User: The target is a NUDIX domain-containing protein from Actinomycetota.

Target sequence: MPPHPVDGDAGGRAASAAAEPVEVVGRDGTVERVVGRAEMRAGHLRHRCTYVVVVDAEERVVVHQRAAWKDVWPSRWDLAFGGVVDVGEGWLDAARRELAEEAGIEADLVEVATGTYDDDDVSLLGHVFVARHDGPFTFPDGEVVASDRVPLTEVEAWISGRPHCPDAVALALPATTAWIRPDR

Starting minibinder: VVPERLNELADRFPAVESILFIGQGRSAIVRFKLRGKPIRDLYINMPSDEEKVDALEAALEAN

Structure prediction before any mutation:
């Protein structure tokens, strides 16, 4: 039975999430101002995001489907855990926090790339991390509604055939491939 | 250290869709995508962060 949000919390959480402060940054990470999350989304304003790619011992990537209530790319498939870095939060601390919140695990993280991604829907500065972990995954915050494990060599084709998060394909996938398979 | 020059480059080259700095130790790949153009990879042996940005700028200026 899928859980139902508490009625009072559903309205309050949406309003609280929309008001959450977000750092608007330049491509070099310089904080230019702080705005509410709803304003950042409406204006596609550049913000800091982490990407944590989880790879198991068989070199399979943990892919997941986003919940329908996500304010960007709802219900799409993603190959990285992560999200918006909090005001004043460090990149590594944010990556660890997001991994624990979304996948229910703690793991050593290796930072493998940094970059920027800009399209009609989002503008962001991203730091990409890899975690090696075999699970199990518990998905405690309800942001993940389905998951699978796809071999690294097949994941680009697998995710391209589905509604997906294009930023993870642009940033996280090539960085992970280079780190796991440097001679390719 | 990533130079602050990325803001300047973004202003000069608004067609940039993504820039990715991939590094393990001192080996590096600078990958970039311009809207409507193929992905480009720049392979740079043992670069400083400034050399990565220099190479990116030169590639963007060349189109």

Advisor: Every structure and binding effect discussed here is predicted, not measured.

User: Is the binder with L to N at position 20 better, worse, or the same as the starting design?

Advisor: Far worse, by prediction. L20, on the binder's first strand, rests against the target's A113, L171 and P174. With asparagine, no reliable binding pose emerges, probably because a polar amide suits this nonpolar patch poorly. The starting design remains the parent, the best so far, on which each step builds.

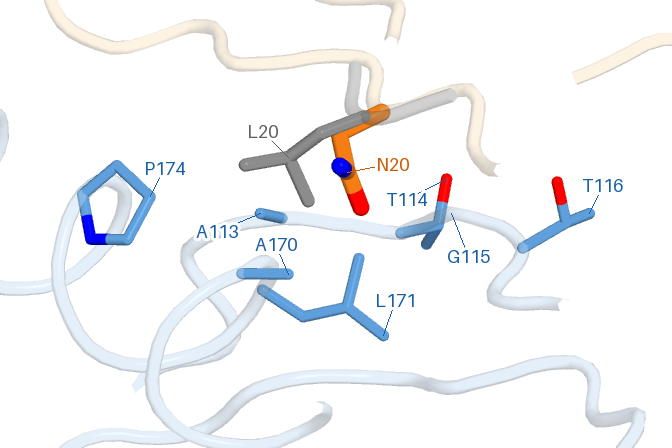
L to N at position 20 is overlaid on the parent's pose, with the old side chain gray, the new one orange, and target residues including A113, L171 and P174 blue. The close-ups each come from a single predicted structure, whose polar contacts are dashed; the text follows the consensus of the predictions, so the two can differ.

User: Is the effect of N to R at position 7 on affinity positive, negative, or null?

Advisor: The predicted effect is strongly negative. N7, in the binder's first helix, hydrogen-bonds to the backbone of target R27. The arginine variant cannot be placed with confidence; its long, charged side chain may not fit where the short amide does.

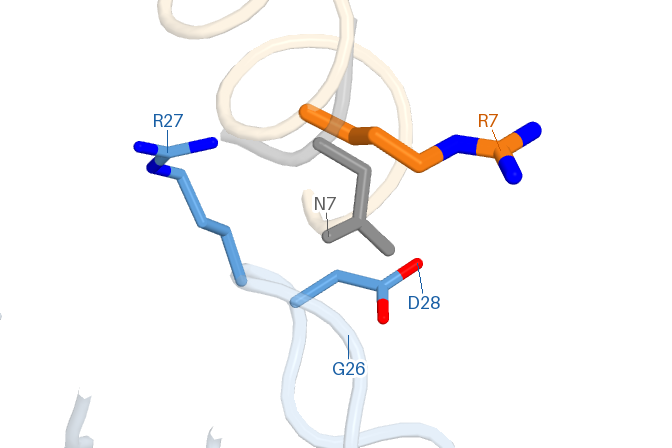
N to R at position 7 is shown with target G26, R27 and D28.

User: Would you expect L to S at position 20 to loosen the binder's hold?

Advisor: Yes, the predicted hold loosens greatly. Leucine's packing against target A113, L171 and P174 gives way to an uncertain pose. Serine is likely too small and polar to cover that surface.

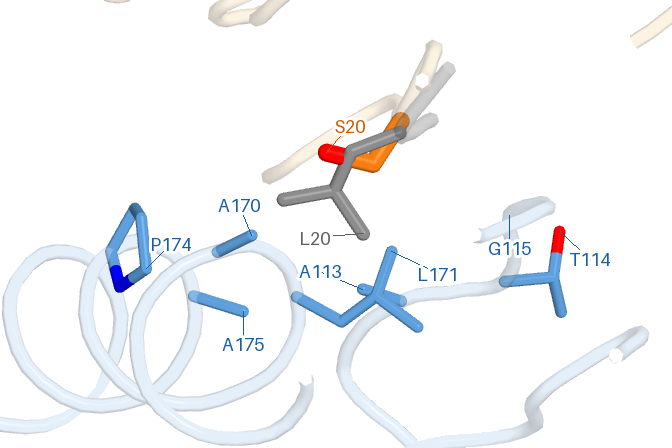
L to S at position 20 appears beside target A113, L171 and P174.

User: Is the variant with G to D at position 23 a stronger binder?

Advisor: Yes, it is predicted to be stronger, and it becomes the parent. Either residue in this binder loop only grazes target V112, but the neighboring binder residue I22 gains packing against target A178. Replacing flexible glycine may steady the loop.

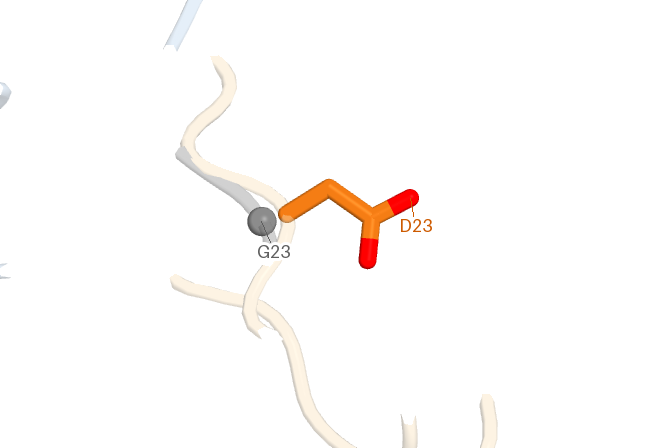
G to D at position 23 is shown, with no target residue near enough to draw.

User: Will N to D at position 7 let the binder engage the target more strongly?

Advisor: No, much less strongly in the model. Asparagine lies against target R27 and hydrogen-bonds to its backbone, while aspartate trades both contacts for a salt bridge to that residue. Aspartate's side chain cannot donate a hydrogen bond, and the charge pairing apparently does not compensate.

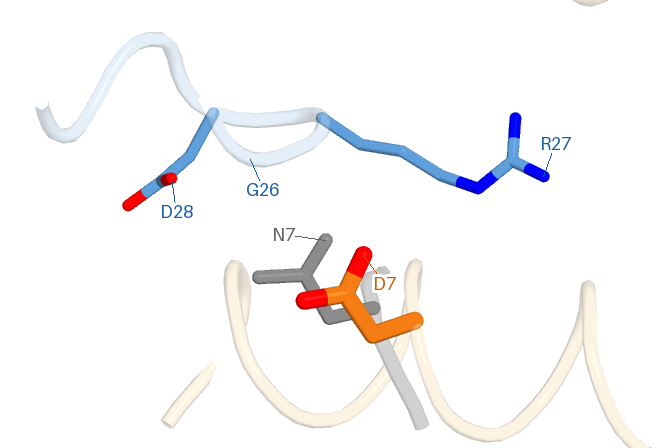
N to D at position 7 appears with target G26, R27 and D28.

User: Estimate whether Y to H at position 43 improves, impairs, or maintains binding.

Advisor: It improves predicted binding and is carried forward. Neither residue, on the binder's third strand, keeps a steady contact with the target, so the effect seems indirect. Binder P3, E4 and L6 gain packing against target L125, G29 and T114, respectively. Meanwhile, binder A10 leaves target R27, and binder Q24 loses its hydrogen bond to the backbone of target A178.

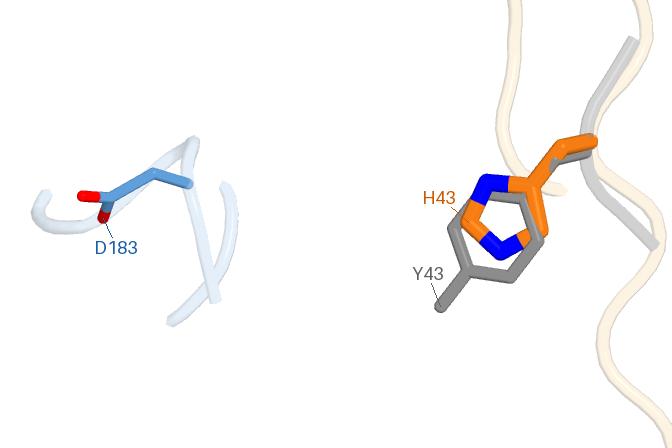
Y to H at position 43 is shown with target D183.

User: Is E to D at position 51 better, worse, or the same as the parent for binding?

Advisor: About the same, as computed, so the parent stays. Both residues are acidic, and neither has a lasting target contact from this spot in the binder's second helix.

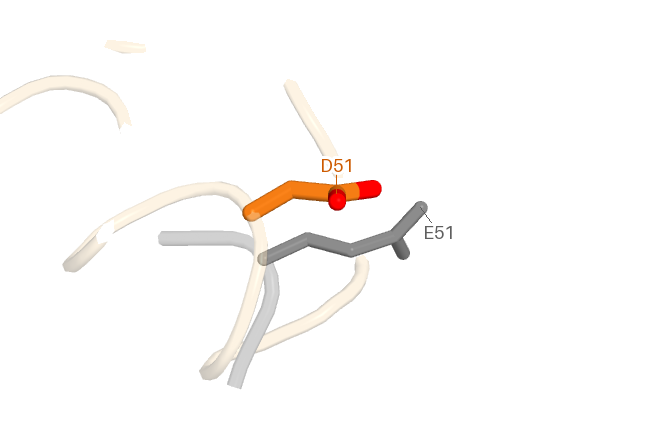
E to D at position 51 is shown, with no target residue within drawing range.

User: Together, do P to A at position 3 and N to R at position 7 have a positive, negative, or null effect on affinity?

Advisor: A strongly negative one is predicted. In the parent's first helix, P3 sits against target T114, L125 and H127. Binder N7 touches target G29 and hydrogen-bonds to target R46 and the backbone of G26 and R27. The variant has no dependable pose. Arginine alone is harmful in the earlier step and may be again, but alanine's share cannot be separated.

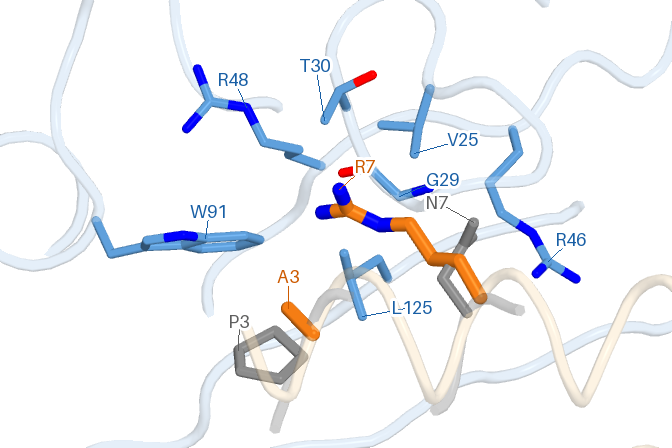
P to A at position 3 and N to R at position 7 are overlaid on the parent's pose, near target G29, R46 and L125.

User: Would you expect E to T at position 17, with A to K at position 59, to loosen the hold?

Advisor: No, the pair is predicted to tighten it, and both join the parent. On the first strand, threonine keeps glutamate's backbone-to-backbone hydrogen bond with target D118. Position 59, in the second helix, has no steady target contact either way. Binder N7, L20 and R31 gain packing against target R27, A175 and A170, respectively, while the recently gained contacts of binder P3, E4 and L6 disappear. Neither mutation can be credited alone.

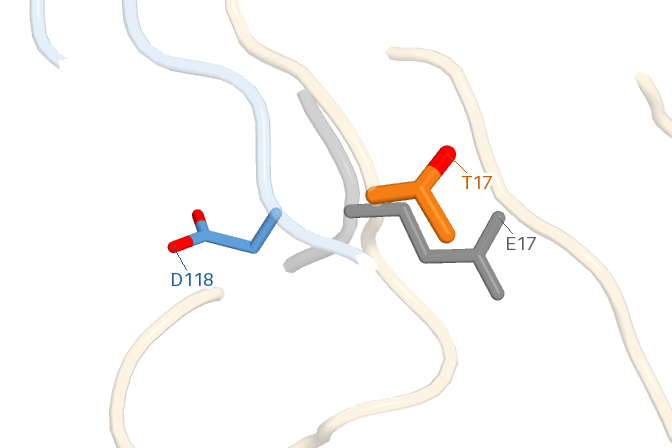
E to T at position 17 appears beside target D118.

User: Does L to Q at position 20 make a stronger binder?

Advisor: No, a far weaker one is predicted. Leucine now nestles among target A113, L171, P174 and A175, whereas glutamine leaves the binder without a convincing placement. Polarity again seems to be the problem, even with more reach than asparagine or serine.

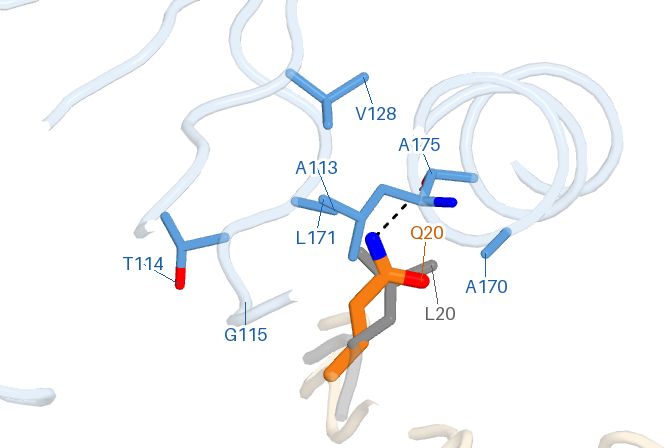
L to Q at position 20 is shown with target A113, L171 and A175.

User: Will I to F at position 19 let the binder engage more strongly?

Advisor: No, far less strongly, by prediction. This first-strand position keeps its backbone hydrogen bond with target T116, and the ring adds packing against target R27 and T116. Those contacts do not explain the loss, but they show that extra contact need not help.

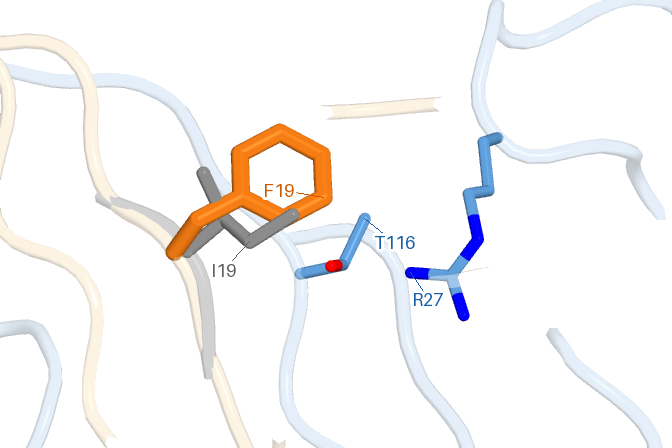
I to F at position 19 appears with target R27 and T116.

User: Estimate whether L to F at position 20 improves, impairs, or maintains binding.

Advisor: It is expected to impair binding severely. Leucine's fit against target A113, L171, P174 and A175 is replaced by no trustworthy pose. Phenylalanine is also nonpolar, so the patch seems to select for size and shape too.

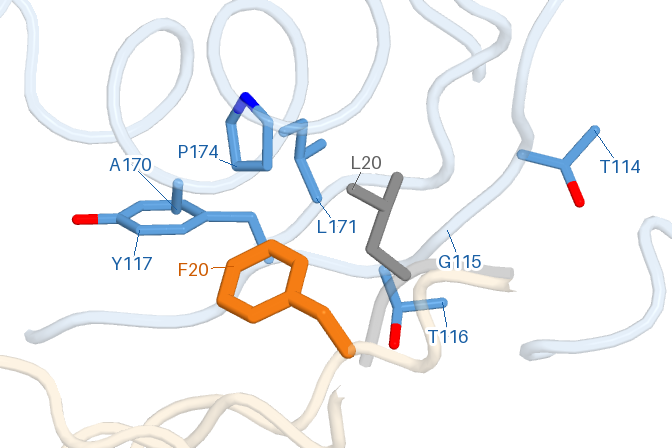
L to F at position 20 is overlaid on the parent's pose, near target A170, L171 and P174.

User: Is R to K at position 26 better, worse, or the same as the parent?

Advisor: Far worse in the prediction. Neither residue, on the binder's second strand, contacts the target consistently, and the charge is preserved. Binder A10 regains target R27, and binder R31 moves from target A170 to P174, but these shifts offer no clear explanation.

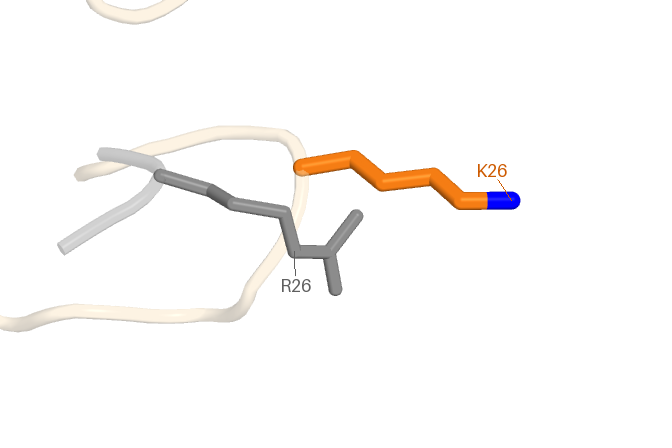
R to K at position 26 is shown with the parent overlaid on the new pose and no target residue near enough to draw.

User: Is the effect of I to V at position 19 on affinity positive, negative, or null?

Advisor: Strongly negative, as modelled. The backbone bond to target T116 survives, but binder L20 loses target A175, and binder R31 swaps target A170 for P174. With both a larger and a smaller side chain faring poorly, isoleucine's shape may help seat the strand.

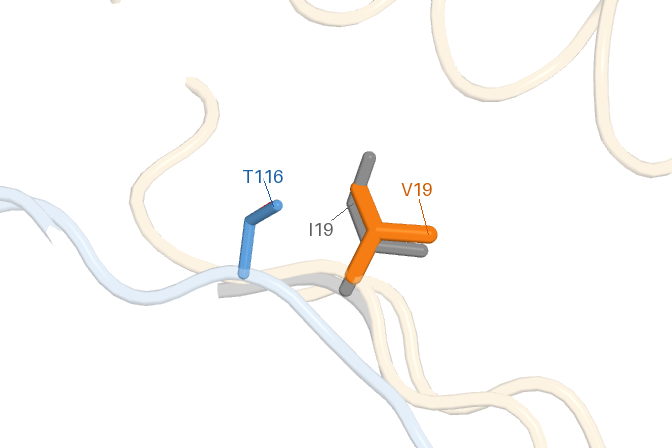
I to V at position 19 appears beside target T116.

User: Would you expect T to R at position 17 to loosen the hold?

Advisor: No, the predicted hold tightens, and this variant becomes the parent. The backbone hydrogen bond with target D118 is unchanged. A positive charge near that aspartate may help, although no salt bridge appears.

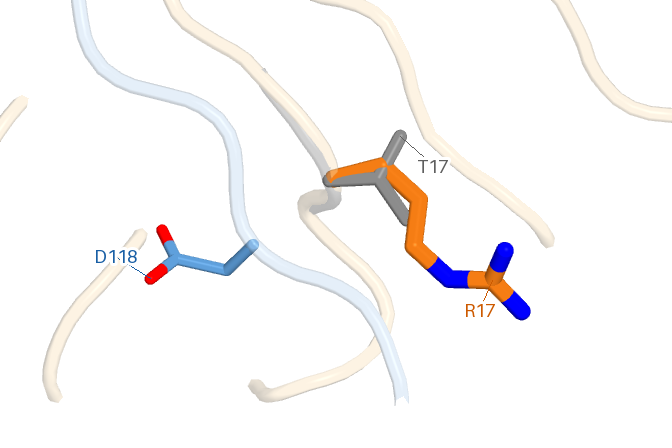
T to R at position 17 is shown with target D118.

User: Is the variant with N to L at position 7 and D to E at position 11 a stronger binder?

Advisor: No, it is predicted to be much weaker. In the parent's first helix, N7 leans on target R27 and D11 forms a salt bridge with it. Leucine instead meets target R46, T116 and L125, while glutamate lies against R27 and forms salt bridges with both R27 and R46. The pose shifts: binder P3, E4 and I22 gain target L125, D28 and A178, respectively, but binder L20 and R31 lose target A175 and A170. The repositioning may cost more than the new contacts repay, though this step isolates neither mutation.

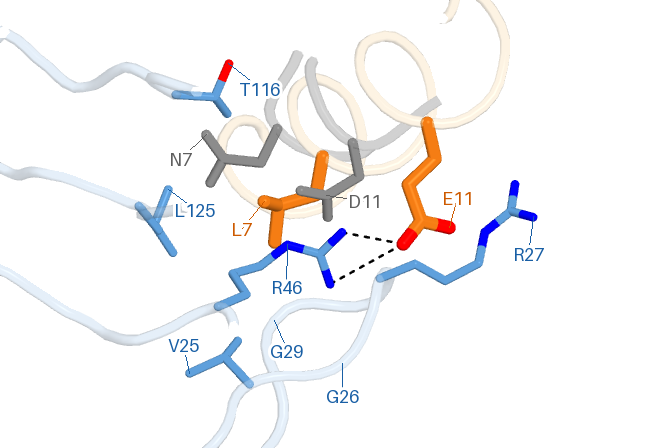
N to L at position 7 and D to E at position 11 appear near target R27, R46, T116 and L125, with the parent overlaid on the new pose.

User: Which design is best overall?

Advisor: The parent that emerges from T to R at position 17, which is predicted to bind far better than the start, with a confidently modelled interface. Relative to the start, it carries E to R at position 17, G to D at position 23, Y to H at position 43 and A to K at position 59.

Final sequence: VVPERLNELADRFPAVRSILFIDQGRSAIVRFKLRGKPIRDLHINMPSDEEKVDALEAKLEAN

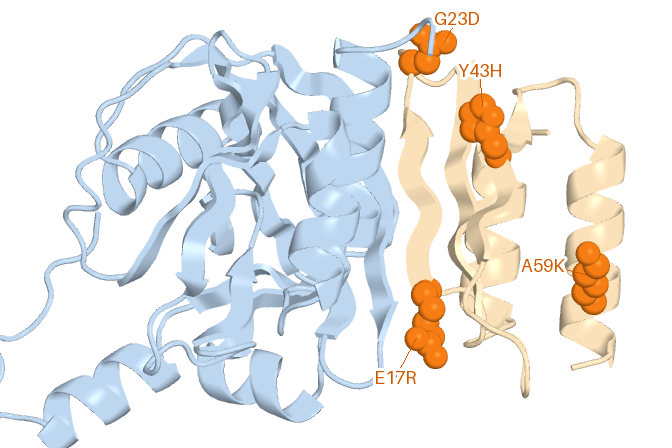
The final complex shows the target in pale blue and the binder in pale orange, with side chains that differ from the start as orange spheres.

User: What does this target want from a binder?

Advisor: The predictions favor a paired strand, with binder positions 17, 19 and 21 bonding backbone to backbone with target D118, T116 and T114. Side chains still matter there: of those tried, arginine does best at 17 and isoleucine at 19. Leucine at 20 suits the target's nonpolar A113, L171, P174 and A175, while binder S18, I22 and R31 add packing against target Y117, A175 and A170.

Beside target R27, the favored design keeps a small neutral amide at 7 and a salt-bridging aspartate at 11. Aspartate at 23 and histidine at 43 seem to help indirectly. The predictions argue against polar residues or phenylalanine at 20, charged residues at 7, valine or phenylalanine at 19, and even the mild swap of arginine for lysine at 26, where arginine is best kept.